Interface mutations in an antibody Fv modelled against a ComEA repeat region

A histidine at the end of a helix lay at the centre of the site, where both antibody chains met the target, the helix-hairpin-helix repeat region of competence protein ComEA from Anaerotruncus. All structures, and all gains and losses in binding, were computational estimates rather than measurements.

Target sequence: MDFKLGYGTLGLIALLLTATLIWYQVENAPLEVPAVIEFTPPPVLDPYPELAGVKININTATAEELDRLPGIGPAKAQAIREYIASHGPFVSVEQLLEVDGIGKETLGEIRRYITLE

Starting Fv: VH: DVQLQESGPSLVKPSQTLSLTCSVTGDSIISRISSWIRKFPGNRLEYMGYVLLTGFSVYNPSLKSRISITRDTSKNQYYLDLNSVTTEDTATYYCANGGVLYWGQGTLVTVSA VL: DIVLTQSPATLSVTPGNSVSLSCRASQSVNDFLHWYQQKSHESPRLLIKAANILVSGIPSRFSGSGSGTDFTLSINSVETEDFGMYFCQQLGNESRTFGGGTKLEIK

Backbone model:
């Protein structure tokens, strides 16, 4: 089957191939600053985004800062401060179980948002 | 109110283990830090260590190699074991609970041959 | 280790006058400092916790101040029952060191 490849048709195919190659190179050209494709992985929703990336030092935090923690209201925040005032700084995160109103569930909720340093 | 009472021997020989009991009435030791403190002749106080509600113990580093503090919540008691005593361990021993809010009356332990 | 130096070693005062007792730490203990009273033939009694918090049941004539390395226990209008030994204690590390004490005695 001769599909009539005249010079006009060959020119068009060449232009299309050339345009495709140019397009491919432009699309794949390295950027000076890579465009970060911002993945948001499907969320594990963080119900406390104001705490993201910054851990609260439990030993130095004010009662107001502690009140921001999940499951820690004003009464528990004060209980933490009173424990520290009576017993000194925490030496392990598990020691928070000594504070009235803080059980294993509450400790699990706050663990990712706190530090002792 | 909370009452603490130390009990144990008043005389211990060098190289032996000093063992004391603190009996707590009027409150449970499960809810409070349980400590041992001693007072040497000459009015020098030394904090020996404590046991947490979870059973975990924290010790003065100067004693860590020979001290053990444990608890028995069913008896509302906690214990001090101090190994390899010398005459320098002669002191009045206090138990304290609620951090250092409640103190026993103290028991004099003399270490001598 | 953290050394607590109490001064003076002995303080003589006439009842009704006010006094201040000093505790100096060899390194910062933040606010983690307690004050105790021990009278003759008695167990220690906690007066002040965390540098400046008056313990419930302790008379308001007692107060604490300071932070870091320099701490003061103040007794406003000393009463006859206040004579005895006073100790500071740091809780900043596991040693929980006591000071050497100040004897408060009648002048």
């Amino acid at each position: 089957m001769d599909f009539k490849l005249g010079y006009g048709t060959l020119g068009l195919i060449a232009l299309l191939l050339t345009a495709t190659l140019i397009w491919y190179q432009v699309e794949n050209a390295p950027l000076e600053v890579p465009a970060v494709i911002e993945f948001t992985p499907p969320p594990v929703l963080d119900p406390y985004p104001e705490l993201a990336g910054v851990k609260i030092n439990i030993n130095t935090a004010t009662a107001e800062e502690l009140d921001r923690l999940p499951g820690i209201g004003p009464a528990k925040a004060q209980a933490i401060r009173e424990y520290i005032a009576s017993h000194g700084p925490f030496v392990s995160v598990e020691q928070l179980l000594e504070v009235d109103g803080i059980g294993k569930e509450t400790l699990g909720e706050i663990r990712r948002y706190i530090t002792l340093e | 109110d909370v009452q603490l009472q130390e009990s144990g021997p008043s005389l211990v020989k060098p190289s032996q283990t000093l063992s004391l009991t603190c009996s707590v009435t009027g409150d449970s030791i499960i809810s409070r830090i349980s400590s041992w403190i001693r007072k040497f002749p000459g009015n020098r106080l030394e904090y020996m260590g404590y046991v947490l509600l979870t059973g975990f113990s924290v010790y003065n580093p100067s004693l860590k190699s020979r001290i053990s503090i444990t608890r028995d919540t069913s008896k509302n008691q906690y214990y001090l074991d101090l190994n390899s005593v010398t005459t320098e361990d002669t002191a009045t021993y206090y138990c304290a609970n609620g951090g250092v809010l409640y103190w026993g009356q103290g028991t004099l332990v003399t270490v001598s041959a | 280790d953290i050394v607590l130096t109490q001064s003076p070693a002995t303080l003589s005062v006439t009842p009704g006058n006010s006094v201040s007792l000093s505790c100096r730490a060899s390194q910062s203990v933040n606010d983690f400092l307690h004050w105790y009273q021990q009278k003759s033939h008695e167990s220690p009694r906690l007066l002040i916790k965390a540098a400046n918090i008056l313990v419930s049941g302790i008379p308001s004539r007692f107060s604490g101040s300071g932070s870091g390395t320099d701490f003061t226990l103040s007794i406003n209008s000393v009463e006859t029952e206040d004579f005895g030994m006073y100790f500071c204690q740091q809780l900043g590390n596991e040693s929980r060191t006591f000071g050497g004490g100040t004897k408060l005695e009648i002048k």

Numbering is sequential along each chain and follows no antibody scheme. Binder residues are marked heavy or light; all others belong to the target.

In the starting model, heavy I33 and light L91 flanked target H87, while heavy G99 and light R96 hydrogen-bonded to it. The light chain also covered the helix end at I84 to S86 and the loop at G88 and P89. Heavy L52 and heavy L53 reached a second helix, carrying Q95 and E98. This design was the first lead.

In round 1, provided light L91->I was present, the predicted hold on the target loosened. The CDR-L3 leucine had rested against H87 and G88. Isoleucine branches closer to the backbone, which may have altered that fit, but the variant could not be placed reliably enough to tell.

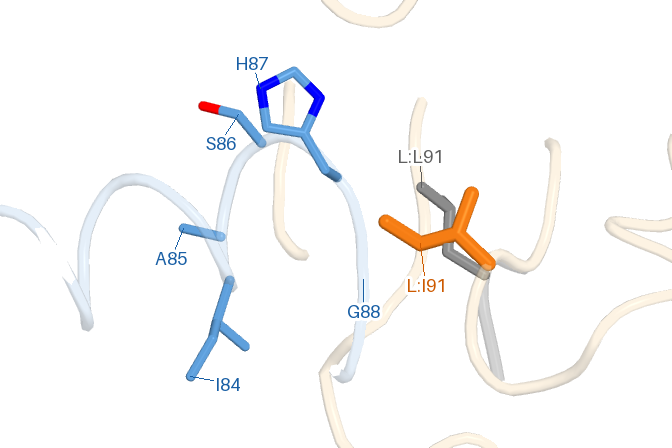
Light L91->I beside target H87 and G88, with the old side chain gray, the new one orange and target residues blue. Dashes in these pictures mark polar contacts in a single prediction; only those that persist from model to model count as bonds in the text.

With heavy G99->R and light F32->Y in place in round 2, computed binding was far weaker than for the current lead. The glycine backbone had bonded to H87, and the phenylalanine had covered I84, G88 and P89. No dependable structure emerged; either crowding by arginine or a hydroxyl near that nonpolar patch could have been responsible.

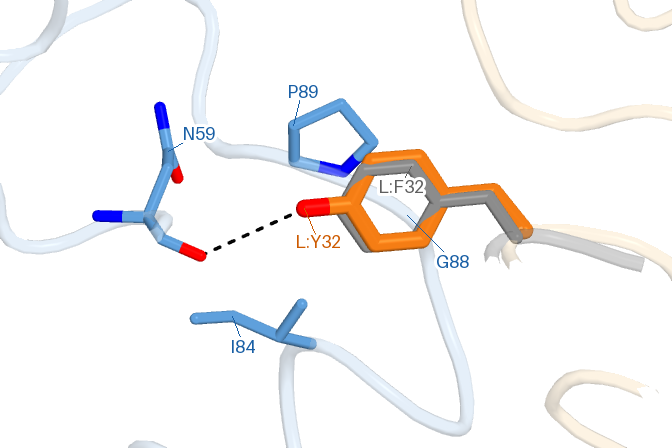
Light F32->Y near target I84, G88 and P89.

Calculations for round 3 indicated that heavy L53->I with light L91->V strongly disfavored complex formation. Heavy L53 had met E98 through packing and a backbone hydrogen bond, while light L91 had touched H87 and G88. Both replacements branch near the backbone and valine has less reach, but their contacts remained uncertain.

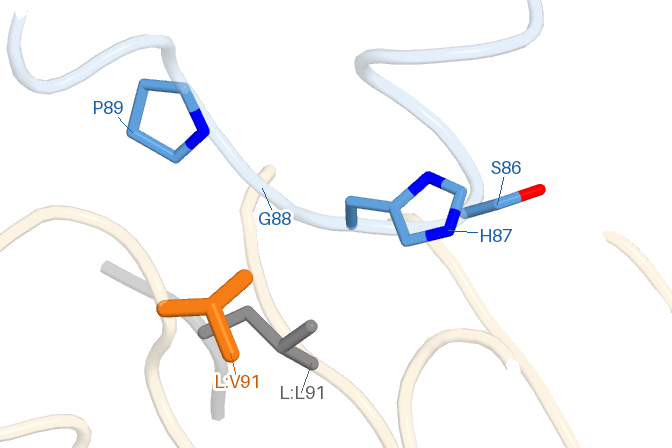
Light L91->V alongside target S86 to P89.

Modelling in round 4 suggested that heavy G99->N with light I53->F greatly loosened binding. Asparagine added a side chain where glycine had approached H87, and phenylalanine enlarged a CDR-L2 residue that had only grazed A85. Crowding was plausible at either site, although no trustworthy placement confirmed it.

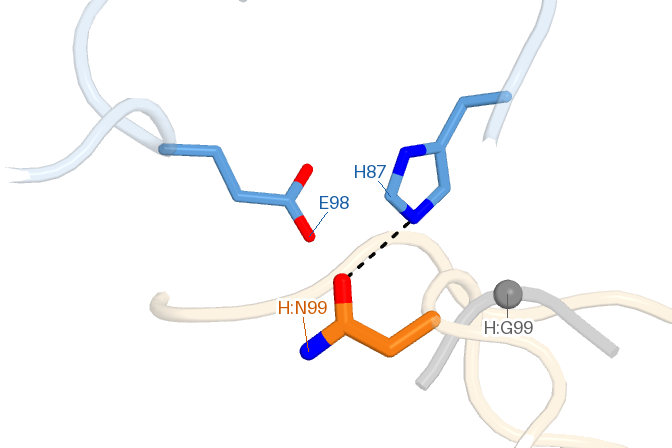
Heavy G99->N with target H87 and E98.

Per the model, heavy L53->I with light L91->F in round 5 probably lowered affinity sharply. The leucines had lain against E98 and the H87–G88 turn, respectively. An aromatic ring may have been too bulky for the turn, but the geometry was unresolved and the heavy mutation could also have contributed.

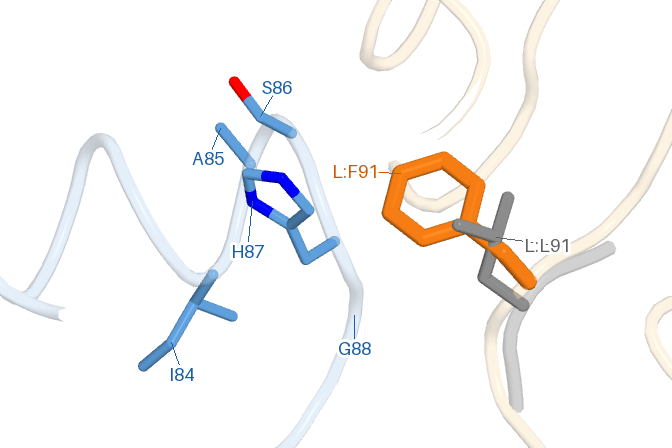
Light L91->F alongside target I84 to G88.

Round 6 made heavy L53->Y alone: predicted binding deteriorated. The CDR-H2 leucine had both packed against E98 and bonded to it through the backbone. The larger, rigid ring may have disturbed that close approach, though its own contacts could not be established.

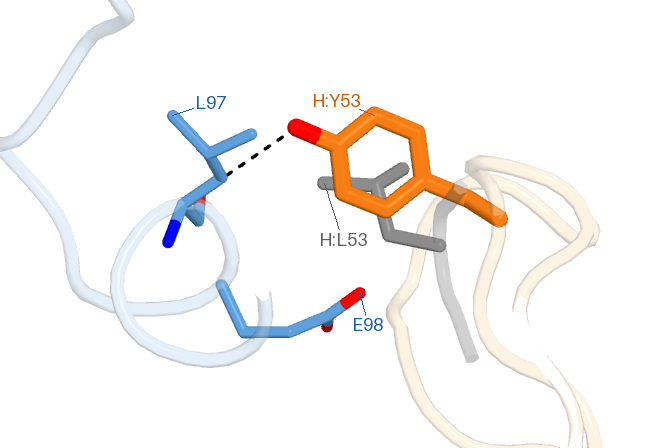
Heavy L53->Y near target L97 and E98.

When light L91->V and light R96->E were present in round 7, the modelled hold loosened greatly. Valine shortened the side chain facing H87 and G88, and glutamate could not ordinarily donate the hydrogen bond that arginine had made to the H87 backbone. Without a reliable structure, both explanations remained inferences.

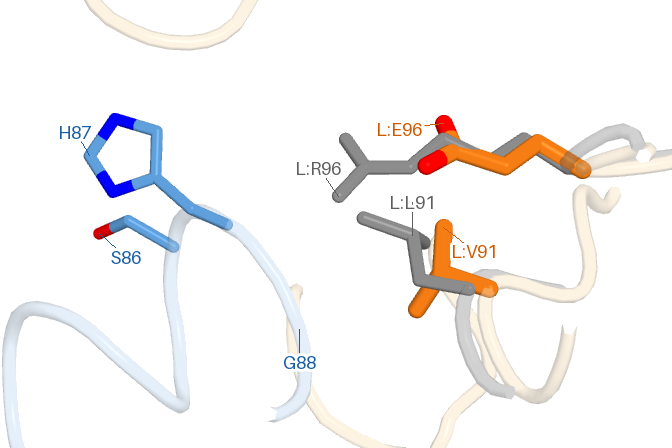
Light L91->V and light R96->E, laid onto the earlier design's pose, near target S86, H87 and G88.

With heavy L52->K and light H34->I in round 8, expected binding was far weaker. The leucine had lain along Q95 and E98, and the histidine had touched S86 and bonded to its backbone. An isoleucine side chain cannot make that bond, and any attraction between lysine and E98 apparently failed to compensate. The new contacts were undetermined, and the starting design remained the lead.

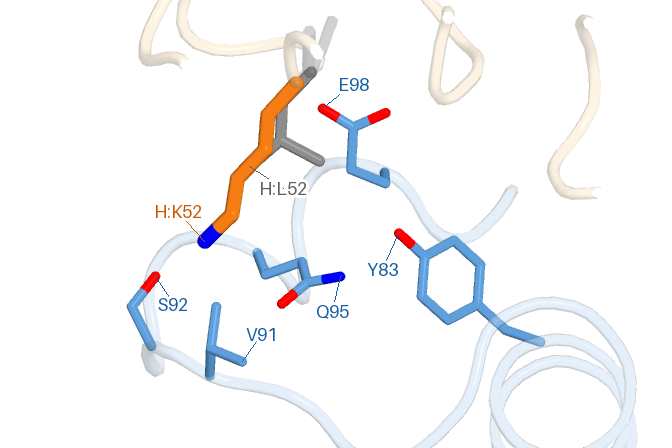
Heavy L52->K, laid onto the earlier design's pose, near target Y83, Q95 and E98.

The round 9 calculations indicated that heavy I33->L favored complex formation, and it was carried forward. Isoleucine had contacted Y83 and H87, whereas leucine kept only H87. Neighbouring heavy R32 gained a backbone hydrogen bond to E98, while heavy L53 lost its packing there. Moving the branch point outward may have let the CDR-H1 backbone settle toward E98.

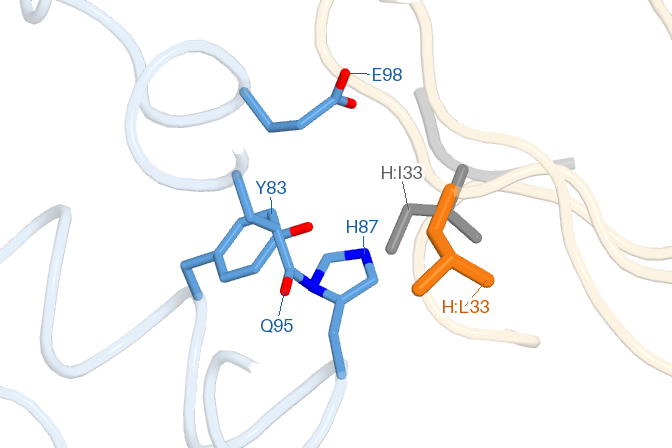
Heavy I33->L among target Y83, H87, Q95 and E98.

The modelled complex in round 10 suggested that heavy R32->K with heavy F56->L tightened binding, and both joined the current lead. Lysine merely brushed E98, where arginine had made a backbone bond. Phenylalanine had skimmed V91 and S92, and leucine skimmed only S92. These contacts did not explain the gain.

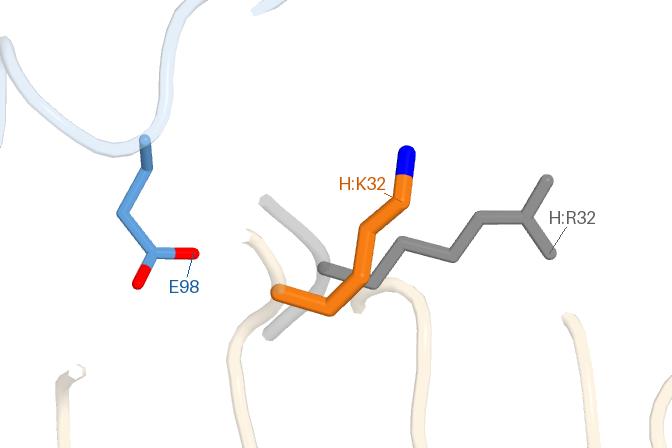
Heavy R32->K beside target E98.

According to the model, light F32->V in round 11 probably lowered affinity. The ring had spanned I84, G88 and P89, but valine made only glancing contact with I84, A85 and G88, and light L91 lost its packing against G88. Glycine and proline offer a shallow surface suited to a flat ring, and valine seemed too small to cover it.

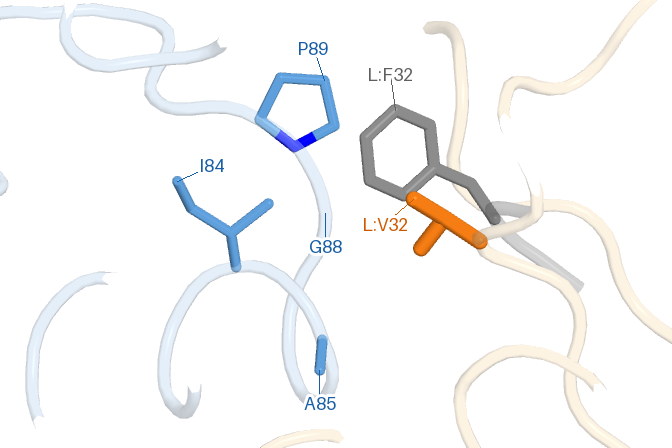
Light F32->V with target I84, A85, G88 and P89.

Round 12 paired heavy V100->E with light L91->I: computed binding improved, and both were retained. Neither residue at heavy position 100 made steady target contact, and isoleucine met H87 and G88 as leucine had, so direct contacts offered no explanation. Since light L91->I alone had been unfavorable in round 1, the glutamate or the intervening heavy mutations may have made the difference.

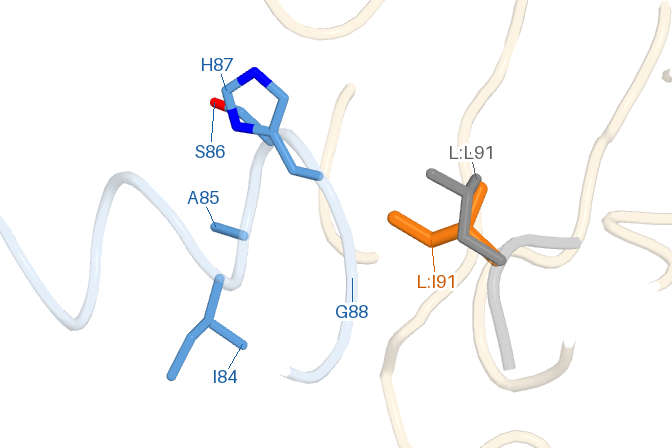
Light L91->I alongside target I84 to G88.

Once light I91->T was present in round 13, the predicted hold loosened greatly, leaving no dependable placement. Threonine kept the branching of isoleucine but was smaller and polar. The loss suggested that packing against H87 and G88 depended on a hydrophobic side chain of sufficient size.

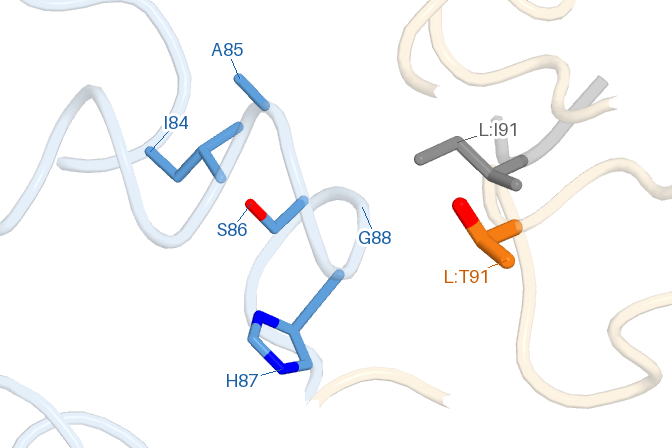
Light I91->T near target S86, H87 and G88.

With light V29->I and light E94->P in place in round 14, modelled binding was weaker than for the current lead. Neither position touched the target steadily before or after. However, two contacts the lead had acquired disappeared: the heavy L33 backbone bond to E98 and heavy T54 packing against target E94. Altered light-chain loops may have shifted the whole Fv.

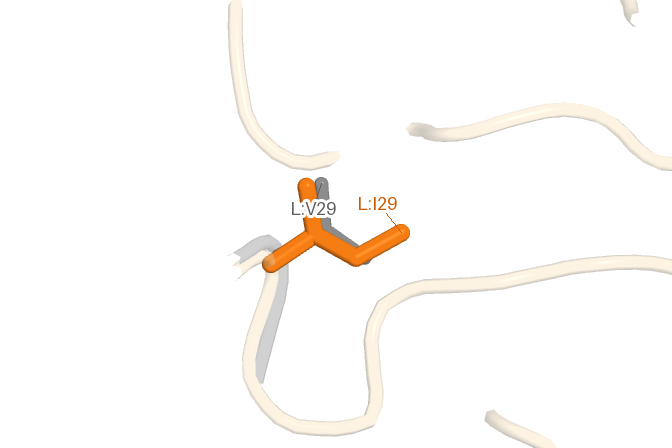
Light V29->I, with the old binder laid onto the new pose and no target residue close enough to draw.

Calculations in round 15 indicated that heavy G98->A with heavy G99->A strongly disfavored complex formation. Heavy A98 grazed H87 as glycine had, while heavy A99 kept the backbone bond and added packing against S86 and H87. The contacts thus did not account for the loss; CDR-H3 may have needed a backbone shape that glycine adopts more easily.

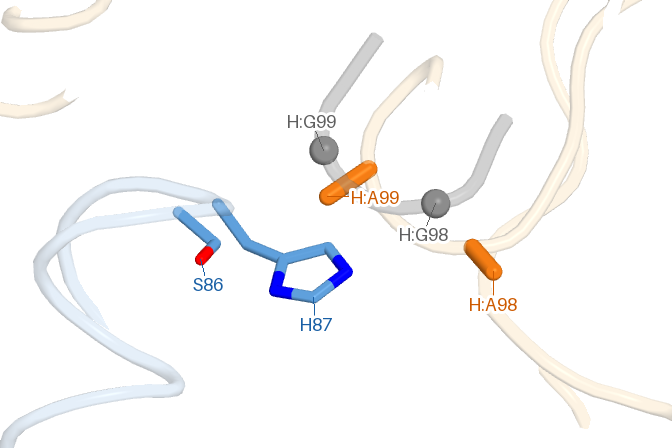
Heavy G98->A and heavy G99->A beside target S86 and H87.

The round 16 model suggested that heavy G98->H with light F32->W loosened binding. Histidine, like glycine, scarcely reached H87. Tryptophan kept I84 and P89 but lost G88, and heavy L53 and heavy T54 stopped packing against target E98 and E94, respectively. Added bulk at either position may have tilted the Fv away from the second helix.

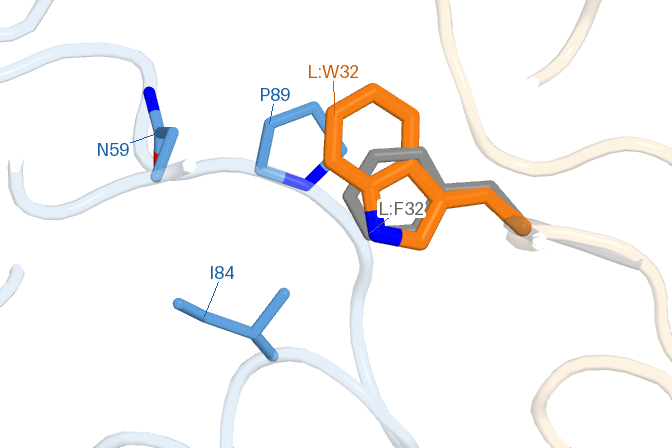
Light F32->W near target N59, I84 and P89, with the old binder laid onto the new pose.

Per the model, heavy K32->R with heavy V58->I in round 17 probably lowered affinity substantially. In the current lead, lysine now lay against E98 and formed a salt bridge with D100, and arginine preserved both interactions. Isoleucine packed against V91, which valine had only brushed. Nothing in these contacts explained the decline.

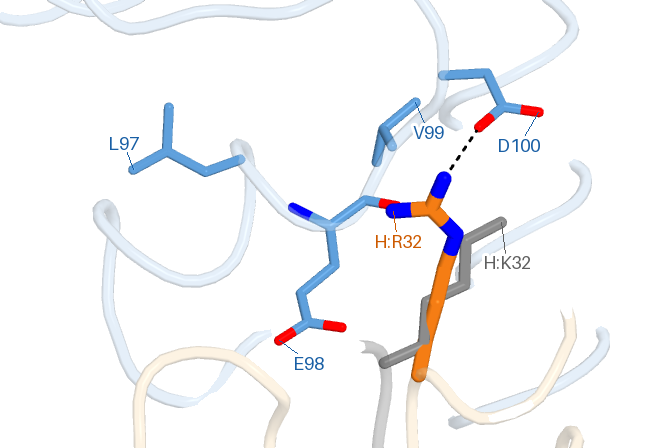
Heavy K32->R alongside target L97 to D100.

Round 18 combined heavy K32->N with light F32->I: predicted binding deteriorated severely. Asparagine lacked the charge for the D100 salt bridge, and isoleucine lacked the flat face that had covered I84, G88 and P89. Either could have mattered, but the variant's arrangement was too uncertain to show which.

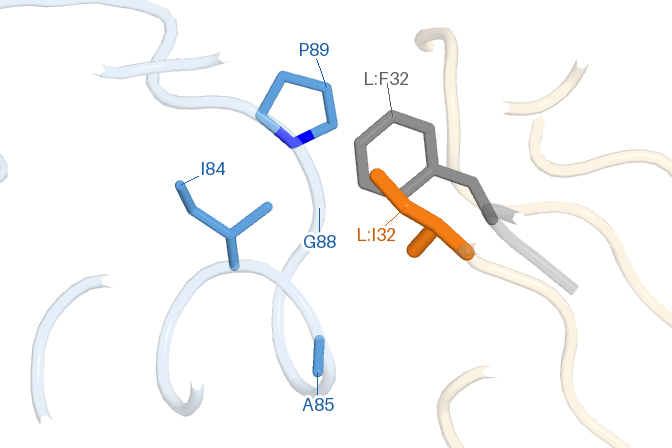
Light F32->I with target I84, A85, G88 and P89.

The best design was the lead from round 12, carrying heavy R32->K, heavy I33->L, heavy F56->L, heavy V100->E and light L91->I. Its predicted binding was far better than that of the starting Fv, and its interface was modelled with moderate confidence.

Final Fv: VH: DVQLQESGPSLVKPSQTLSLTCSVTGDSIISKLSSWIRKFPGNRLEYMGYVLLTGLSVYNPSLKSRISITRDTSKNQYYLDLNSVTTEDTATYYCANGGELYWGQGTLVTVSA VL: DIVLTQSPATLSVTPGNSVSLSCRASQSVNDFLHWYQQKSHESPRLLIKAANILVSGIPSRFSGSGSGTDFTLSINSVETEDFGMYFCQQIGNESRTFGGGTKLEIK

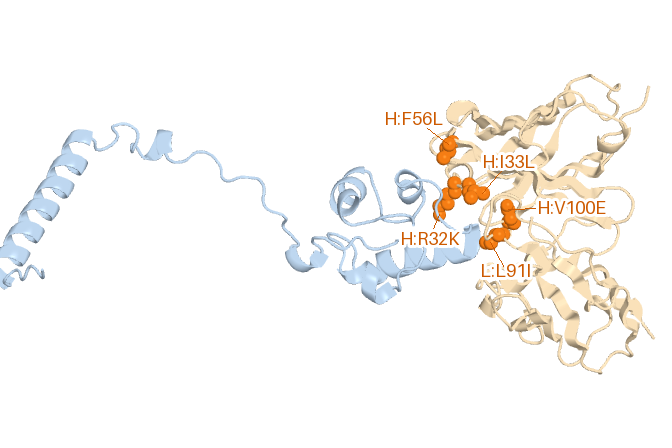
The whole final complex, with the target pale blue, the binder pale orange and side chains that differ from the start as orange spheres.

The predictions favored a binder that enclosed target H87 between medium-sized aliphatic side chains, heavy L33 and light I91, with hydrogen bonds from the heavy G99 backbone and light R96. Heavy L33 was the only gain isolated by a single mutation, and light I91 appeared favorable only alongside other changes. The I84, G88 and P89 patch was best covered by phenylalanine at light position 32, while polar light H34 and light K49 bonded to S86 and small light A50 met A85. Along the second helix, heavy L52, heavy L53 and heavy T54 supplied packing, the backbones of heavy L33 and heavy L53 bonded to E98, and positively charged heavy K32 paired with nearby D100.

Single mutations argued against threonine at light position 91, valine at light position 32 and tyrosine at heavy position 53. Paired mutations argued, less directly, against replacing the CDR-H3 glycines, the hydrogen-bonding side chains of light H34 and light R96, or heavy K32. The predictions favored keeping both helices engaged together, and additional packing did not by itself signal a better design.